The target is UDP-N-acetylglucosamine transferase subunit ALG13, from Panheteroptera.

Target sequence: MLLTTRKMENIFVTVGTTKFDTLIQSILDTRTLKVLKGFGCKKLKLQIGHGVFTPEDSMMEGVQISFYRFKDSIQQDLAEADLVISHAGAGSCLETLELEKPLLAVINEDLMNNHQFEVAKKLSDSKYLHYTTCGKLLETIQYIDFSSLRTYPKRDPKRFVKAIDCIMGFPT

Starting minibinder: MTRRERKKLIARDYIIRNGIGLVNGDIKDPGDISPETRAELLEAIDNDDFDRAQEIVLSALLR

Predicted starting complex, target first:
């Protein structure tokens, strides 16, 4: 069963510092935009990083599209978003989850680093986010249910810092 | 302090600052990463690839 009943007027797409033209192009596909419009999307902001493909500020399928490459921080754009669609960089995903935003992580299959997928999969298995690939993006968003996602748990900084120090070989 | 030890401290601060400390009750006991994973982590640190280092660490820690 498809269809969120929640309006997601502001959608933010981010690729961090990477080049992920395929994601940006997949988002701007007419069929994808129509699904986002069906979510209630009014504004779609694209943070495109080092991508070569440069979209235009425009109105497409009733959705206002804007873009930028870099800011000092993406936190304001995350905070204003009703839905975040992000490359699967662990920092981007966790920052989004800390702000309690619905998150669709998109795996870049061209990357040699498979740890992004491992992190995204573990977070998805725990029901904190959904993930997909560019090739399955349209299929995924047609039937996605963000209301089933769990709120990401609050951290214990001491435990996390100790775990980091152990893994990195610092004295404890 | 060796160059590697200094880079490890930089990587540690990077990982902690980027909100990674939000992974609470979902982390494993950090006891035993494989020698292969440790080598991969050190290579990322030597190359100043702190995003990759963060992802390696999180992959090892998350349940």
């Amino acid at each position: 069963m498809l269809l969120t009943t929640r309006k997601m007027e502001n959608i933010f797409v981010t690729v961090g510092t990477t080049k992920f033209d395929t994601l940006i192009q997949s988002i701007l596909d007419t069929r994808t935009l129509k699904v986002l419009k069906g979510f209630g999307c009014k504004k779609l902001k694209l943070q495109i990083g080092h991508g070569v493909f440069t979209p235009e500020d425009s109105m497409m399928e009733g959705v206002q599209i804007s873009f930028y490459r870099f800011k000092d921080s993406i936190q304001q754009d995350l905070a204003e978003a009703d839905l975040v669609i992000s490359h699967a960089g662990a920092g981007s995903c966790l920052e989004t989850l800390e702000l309690e935003k619905p998150l669709l992580a998109v795996i870049n299959e061209d990357l040699m680093n498979n740890h992004q997928f491992e992190v995204a999969k573990k977070l998805s298995d725990s029901k904190y986010l959904h993930y997909t690939t560019c090739g399955k993006l349209l299929e995924t968003i047609q039937y996605i249910d963000f209301s089933s996602l769990r709120t990401y748990p609050k951290r214990d900084p001491k435990r996390f810092v100790k775990a980091i120090d152990c893994i990195m070989g610092f004295p404890t | 302090m060796t160059r590697r030890e200094r880079k490890k401290l930089i990587a540690r601060d990077y990982i902690i600052r980027n909100g990674i400390g939000l992974v609470n009750g979902d982390i494993k006991d950090p006891g035993d990463i494989s020698p292969e994973t440790r080598a991969e982590l050190l290579e990322a640190i030597d190359n100043d690839d702190f995003d990759r280092a963060q992802e390696i660490v999180l992959s090892a820690l998350l349940r």

All structures and binding effects described here are computed, not measured.

The first round puts glutamate in place of the binder's loop residue Asn24, and aspartate and valine in place of Glu55 and Leu58 in helix 3. On the target, Asn24 touches Asp156, Glu55 hydrogen-bonds to Ala90 and Gln116, and Leu58 meets Phe160. What is the expected affinity change?

An increase, making this the current lead. Asp55 keeps those hydrogen bonds with a shorter side chain, Val58 settles against the target's Ala90, Leu94 and Val119, and Glu24 forms a salt bridge with its Arg159. Helix 3 may fit more snugly, though no single replacement can take the credit.

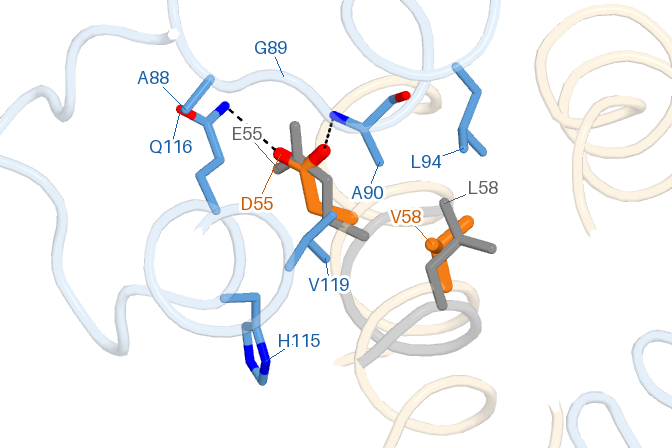
Aspartate and valine in place of Glu55 and Leu58 near target Ala90, Leu94 and Gln116, with old side chains gray, new ones orange and target residues blue. Each close-up shows one of several predicted models, with close polar atoms joined by dashes; the text counts only contacts that most of the models share.

Binder Pro30 lies in a loop against the target's Cys166 and Ile167, while Asp55 bonds to its Ala90 and Gln116. Does predicted binding get better or worse with isoleucine in place of Pro30 and histidine in place of Asp55?

Far worse, most likely. No reliable bound arrangement emerges, so there are no contacts to explain the loss.

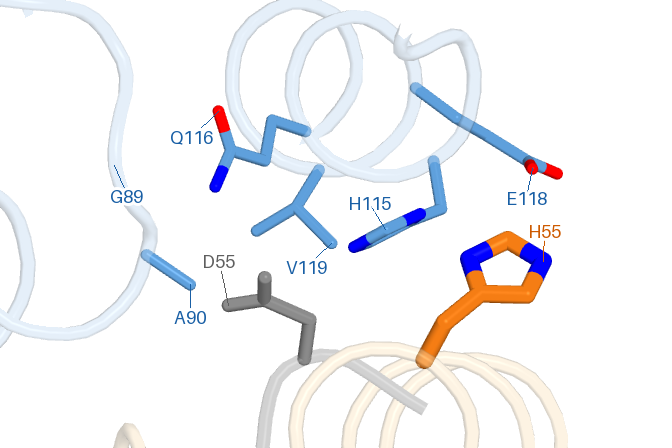
Histidine in place of Asp55, near target Ala90, His115 and Gln116.

Is leucine in place of Gly31, with asparagine in place of Arg63, likely to strengthen binding? The loop glycine has no steady partner, and the terminal arginine pairs with target Glu118.

No, the prediction is neutral, and the lead stays. Leu31 reaches target Cys166 while Asn63 gives up the salt bridge, perhaps an even trade.

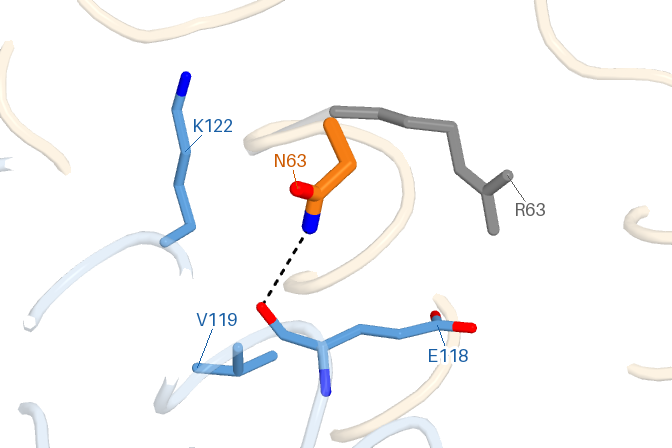
Asparagine in place of Arg63, near target Glu118 and Lys122.

Next come asparagine in place of Asp55, the partner of target Ala90 and Gln116, and serine in place of Leu62, which nestles against target Val119, Lys122 and Leu123. Is modelled binding enhanced?

No, it is greatly diminished. Asn55 loses Gln116, and Ser62 holds only a backbone hydrogen bond to Lys122. Losing a polar anchor and a hydrophobic one together probably explains the drop.

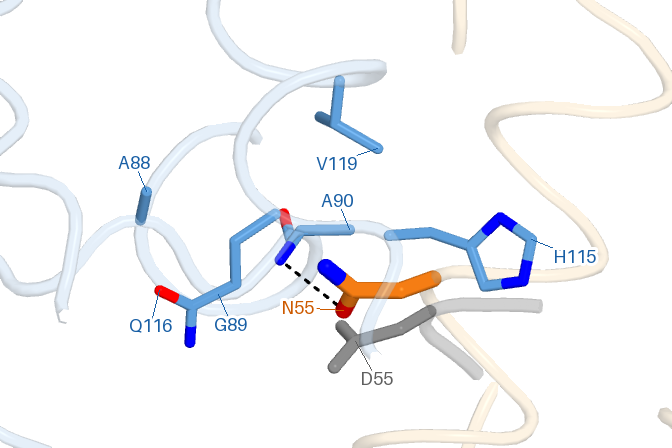
Asparagine in place of Asp55, near target Ala90 and Gln116.

The binder's Glu24 pairs with target Arg159 but sits near the like-charged Asp156, and Ser59 in helix 3 touches target His115 and bonds to Glu118. Does aspartate in place of Glu24, with alanine in place of Ser59, reduce affinity?

No, predicted affinity seems steady. Asp24 only grazes target Arg155 and Ala59 rests against Glu118, suggesting that the salt bridge and hydrogen bond are dispensable.

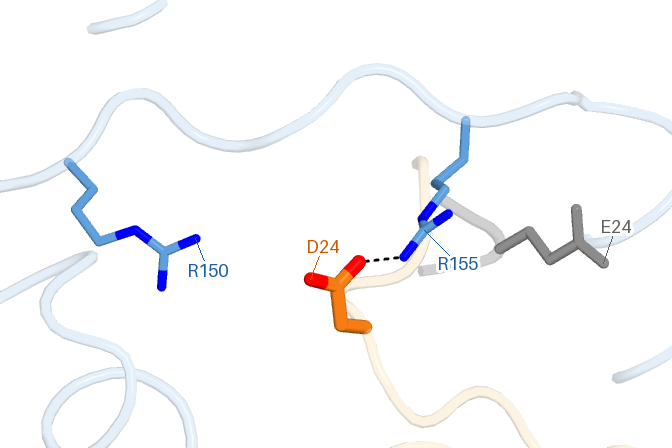
Aspartate in place of Glu24, near target Arg150 and Arg155, with the old binder overlaid on the new pose.

Lys8, in the binder's first helix, bonds to the backbone of target Met168 and touches Phe170. What affinity change is expected from methionine in its place, plus leucine in place of the unengaged Gly31?

None to speak of. Met8 lies against both target residues, and Leu31 brushes target Cys166. Nonpolar contact may make up for the lost hydrogen bond.

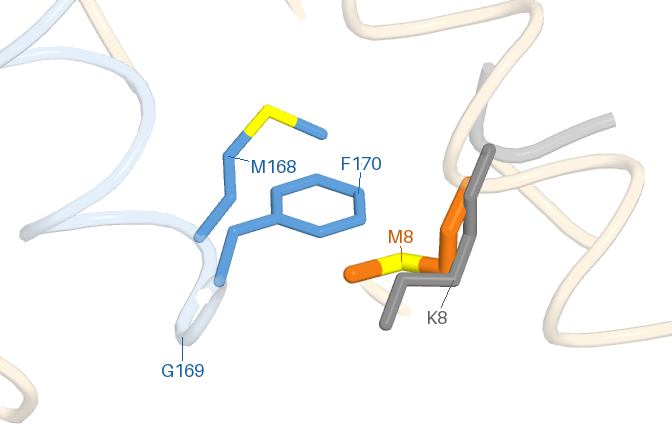
Methionine in place of Lys8, near target Met168 and Phe170.

This round again puts aspartate in place of Glu24, the partner of target Arg159, now with isoleucine in place of Val58, which meets target Ala90, Leu94 and Val119. Is computed binding better or worse?

Most likely neither. Ile58 adds target Phe160, but Asp24 loses the salt bridge and binder Leu62 loses target Leu123. The site appears to accept either branched side chain.

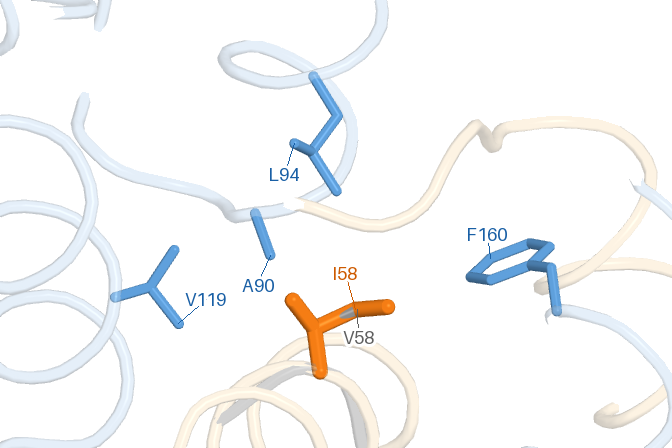
Isoleucine in place of Val58, near target Ala90, Leu94, Val119 and Phe160.

Are leucine in place of Lys8 and proline in place of Glu24 likely to strengthen binding? The outgoing lysine engages target Met168 and Phe170, and the glutamate target Arg159.

No, they are predicted to be neutral. Leu8 only skims the lysine's partners, and Pro24 lightly touches target Tyr152 and Pro153. Neither charged side chain seems essential.

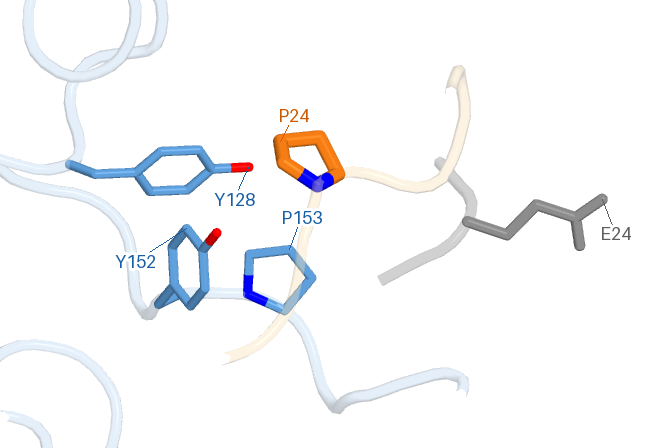
Proline in place of Glu24, near target Tyr128, Tyr152 and Pro153, with the old binder overlaid on the new pose.

The binder's loop residue Asp26 grazes target Tyr128 and Tyr152, while Ser59 engages target His115 and Glu118. Is predicted binding enhanced by arginine in place of Asp26 and threonine in place of Ser59?

No, it is diminished. Arg26 finds no lasting partner, Thr59 switches its hydrogen bond from Glu118 to the His115 backbone, and binder Leu61 loses target Ala163. Threonine's branch may nudge helix 3, though the charge reversal could also be responsible.

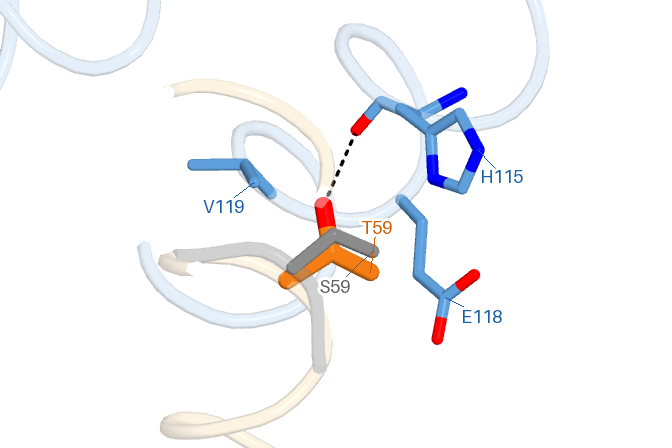
Threonine in place of Ser59, near target His115 and Glu118.

In binder helix 1, Arg12 pairs with target Asp165 and touches Met168 and Phe170, and Ile16 meets target Val161. Does affinity fall with glycine and valine in their respective places, plus serine in place of the unengaged Gly31?

No, it seems steady in the prediction. The salt bridge disappears and Ser31 scarcely reaches the target, but Val16 adds target Ile164 and binder Ile45 picks up Met168, possibly compensating.

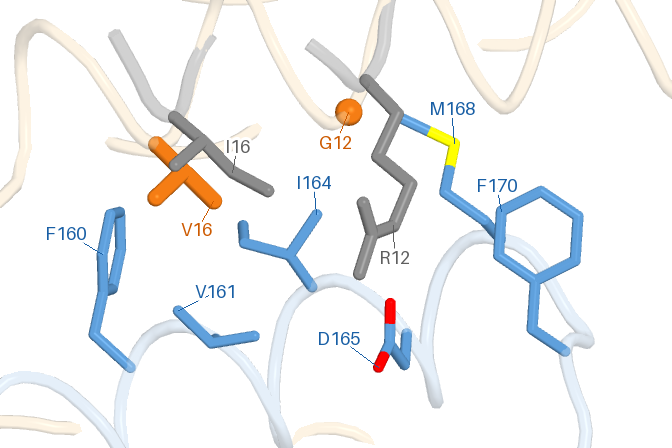
Glycine and valine in place of Arg12 and Ile16, near target Val161, Ile164 and Asp165.

Now methionine goes in place of Ile33, a loop residue grazing target Ile167. In helix 3, serine replaces Ile56, which touches target His115, and valine replaces Leu61, which spans target Phe160, Ala163 and Ile167. What is the expected affinity change?

A decrease. Met33 meets Ile167, but Ser56 hardly reaches His115 and Val61 keeps only Ala163. Thinner hydrophobic contact along helix 3 is the likely cost.

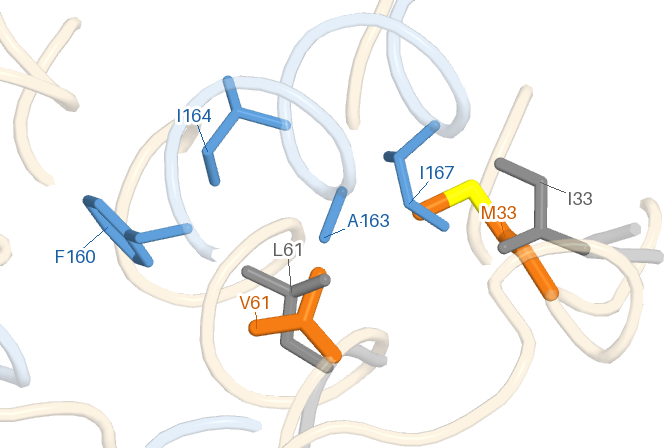
Valine and methionine in place of Leu61 and Ile33, near target Phe160, Ala163 and Ile167.

The binder's loop residue Val23 touches target Pro153, and Asp55 still bonds to target Ala90 and Gln116. Does modelled binding get better or worse with isoleucine in place of Val23 and asparagine in place of Asp55?

Worse, most likely. Ile23 gains target Tyr128 and Tyr152, yet Asn55 again loses Gln116. That points to a preference for the carboxylate, although asparagine is never tested alone.

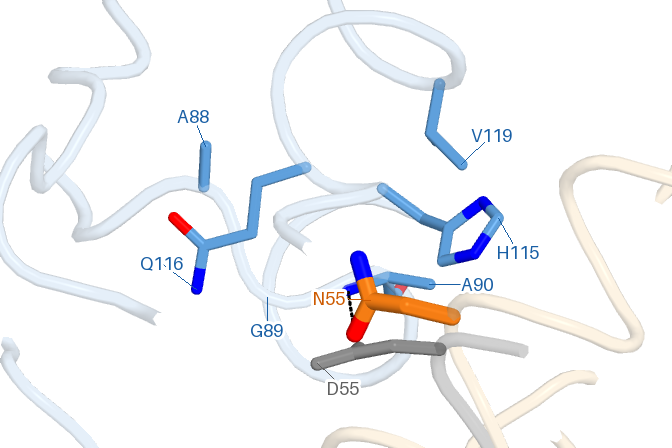
Asparagine in place of Asp55, near target Ala90, His115 and Gln116.

Are two loop replacements, glycine in place of Ile20 and valine in place of Gly31, likely to strengthen binding? Ile20 only brushes target Glu98, Arg155 and Phe160, and Gly31 has no steady partner.

Yes, the prediction improves, and this becomes the current lead. Val31 takes over target Ile167 from binder Pro30, while Gly20 remains peripheral. Valine may cover that hydrophobic spot better, or glycine may ease the turn after helix 1.

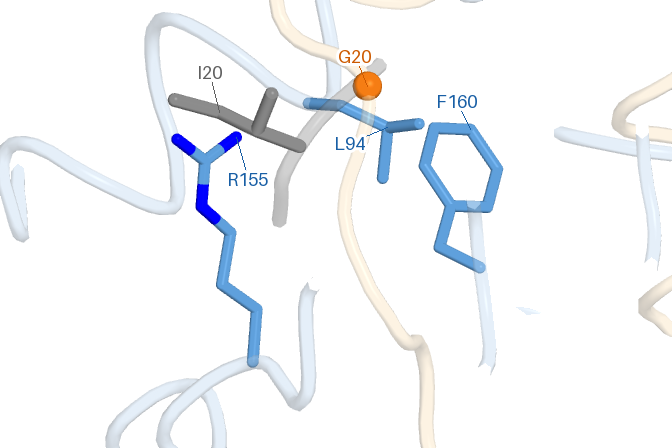
Glycine in place of Ile20, near target Leu94, Arg155 and Phe160.

The new Gly20 skims target Glu98, Arg155 and Phe160, and Arg52 in helix 3 skims target Met112 and Asn113. Is computed binding enhanced by tryptophan in place of Gly20 and threonine in place of Arg52?

No, it is diminished. Trp20 presses against target Leu94, Glu98 and Arg155, while Thr52 makes no steady contact. A bulky ring may suit this partly charged spot poorly, though the contacts leave the cause open.

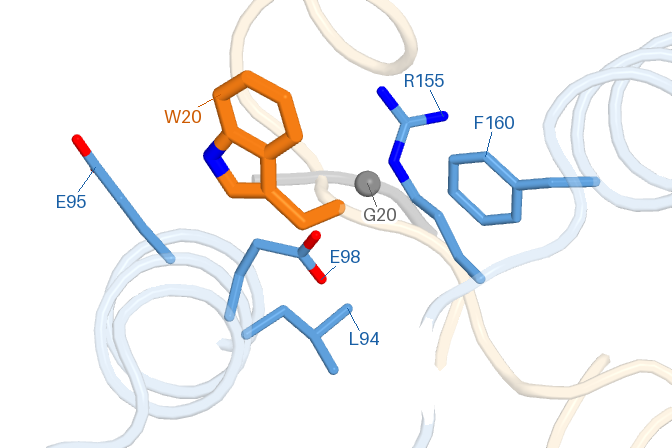
Tryptophan in place of Gly20, near target Leu94, Glu98 and Arg155.

Does aspartate in place of Ile27, with methionine in place of Gln54, reduce affinity? The loop isoleucine lightly touches target Arg159 and Ala163, and the helix 3 glutamine grazes target Ala90 and Gly91.

No, predicted affinity seems unchanged. Met54 sits more firmly on Ala90 and Gly91, apparently to little net effect, and Asp27 forms no salt bridge with Arg159.

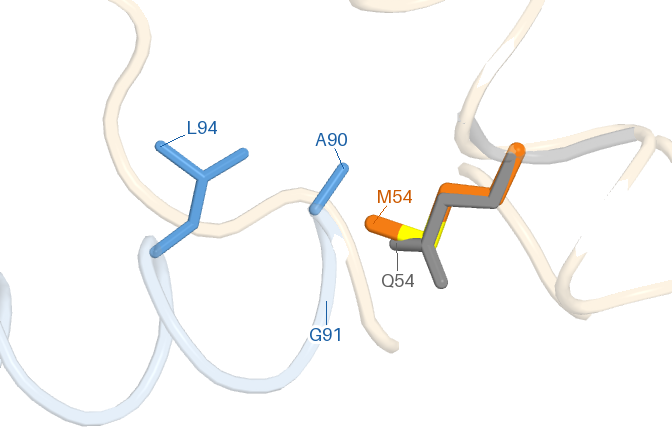
Methionine in place of Gln54, near target Ala90, Gly91 and Leu94.

Gly19, at the end of binder helix 1, makes only glancing contact around target Leu94, and Val23 touches target Tyr152. What affinity change is expected with isoleucine in place of Gly19 and proline in place of Val23?

An increase, and both join the current lead. Ile19 reaches target Leu94 and Phe160, and its backbone bonds to target Arg155. Pro23 rests against target Tyr152 and Pro153, while binder Leu22 gains a backbone-to-backbone hydrogen bond with target Asp156. Plausibly, isoleucine fills a hydrophobic gap while proline steadies the loop.

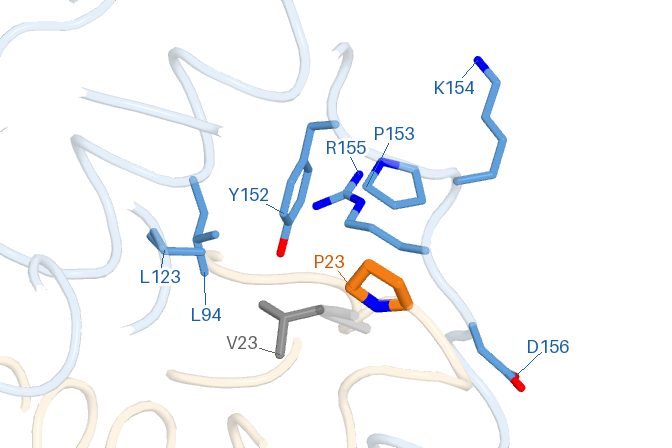
Proline in place of Val23, near target Tyr152, Pro153 and Asp156.

Binder Ser59 now engages target His115, Glu118 and Lys122, and Leu61 covers target Phe160, Ala163 and Ile167. Is predicted binding better or worse with alanine in place of Ser59 and methionine in place of Leu61?

Most likely neither. Ala59 gives up the serine's hydrogen bonds, while Met61 keeps the leucine's partners and adds target Ile164. Unlike valine, methionine seems long enough for this patch.

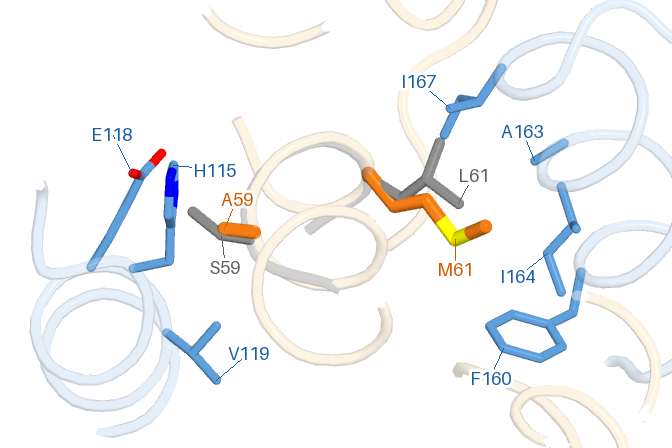
Methionine and alanine in place of Leu61 and Ser59, near target Glu118, Phe160 and Ile164.

This round puts tryptophan in place of Ile15 in helix 1, histidine in place of Arg52 and aspartate in place of Leu62. On the target, Ile15 touches Phe160 and Ile164, Arg52 bonds to the Met112 backbone, and Leu62 meets Val119, Lys122 and Leu123. Is stronger binding likely?

No, it is predicted to be much weaker. Trp15 trades Phe160 for target Met168, His52 loses the hydrogen bond, and Asp62 keeps only a backbone bond to Lys122. As with serine earlier, a polar residue at 62 probably suits that hydrophobic patch badly, though the other replacements may contribute.

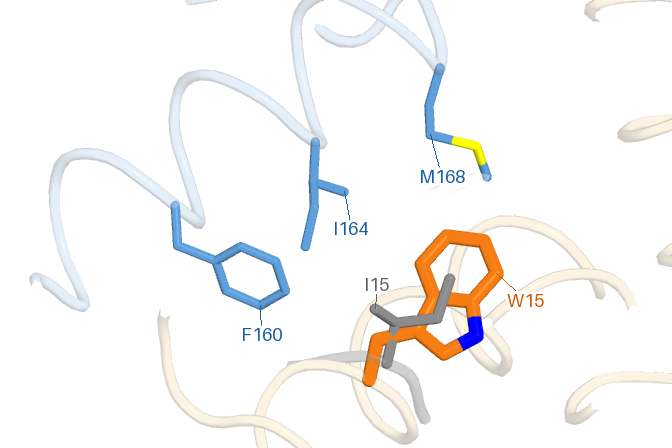
Tryptophan in place of Ile15, near target Phe160, Ile164 and Met168.

The binder's Leu22 engages target Asp156 and Phe160, Pro23 meets target Tyr152 and Pro153, and Ser59 contacts target His115, Glu118 and Lys122. Do lysine, valine and alanine in their respective places reduce affinity?

Yes, modelled affinity seems to decrease. Lys22 gains a salt bridge with target Glu98 but loses the Asp156 backbone bond, and Val23 shifts to target Arg155 and Phe160. Since Ala59 appears in neutral rounds too, the rearranged loop is the likelier cause.

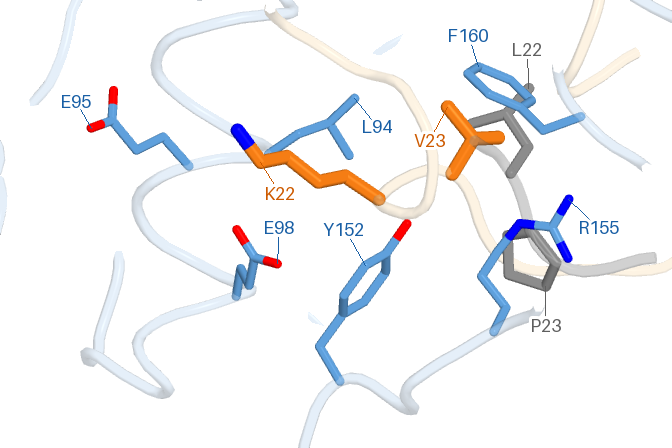
Lysine and valine in place of Leu22 and Pro23, near target Glu98, Arg155 and Phe160, with the old binder overlaid on the new pose.

The best design overall is therefore the current lead, carrying Ile19, Gly20, Pro23, Glu24, Val31, Asp55 and Val58. It is predicted to bind far better than the starting design, with a confidently modelled interface.

Final sequence: MTRRERKKLIARDYIIRNIGGLPEGDIKDPVDISPETRAELLEAIDNDDFDRAQDIVVSALLR

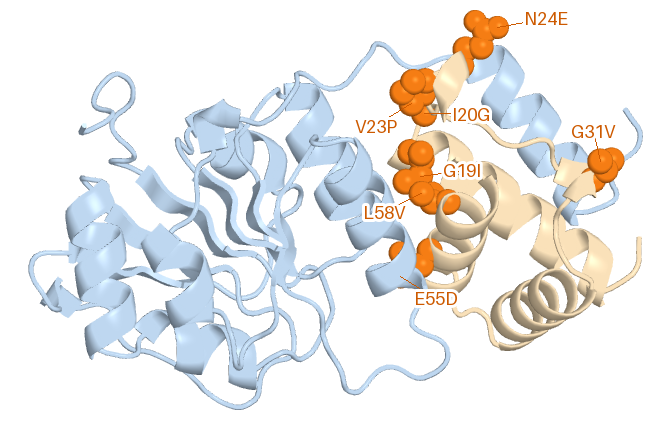
The whole final complex, with the target pale blue, the binder pale orange and side chains that differ from the start as orange spheres.

So what does this target want? Replacements always come in groups, so the lessons are inferences, but the predictions favor hydrophobic coverage from helix 3 and the binder's tail. That means valine or isoleucine at 58 against target Ala90, Leu94 and Val119, leucine or methionine at 61 across target Phe160, Ala163 and Ile167, and leucine at 62 beside target Val119 and Leu123. Aspartate at 55 supplies the preferred polar anchor, bonding to target Ala90 and Gln116.

Elsewhere on the binder, the predictions favor isoleucine at 19, glycine at 20, valine at 31, and a Leu22 and Pro23 loop lying along target residues 152 to 156. Positions 8, 12 and 24 look forgiving. The predictions argue against polar residues at 62, losing the carboxylate at 55, shrinking 56 and 61 together, a bulky ring at 20, and trading the loop's backbone pairing for a salt bridge.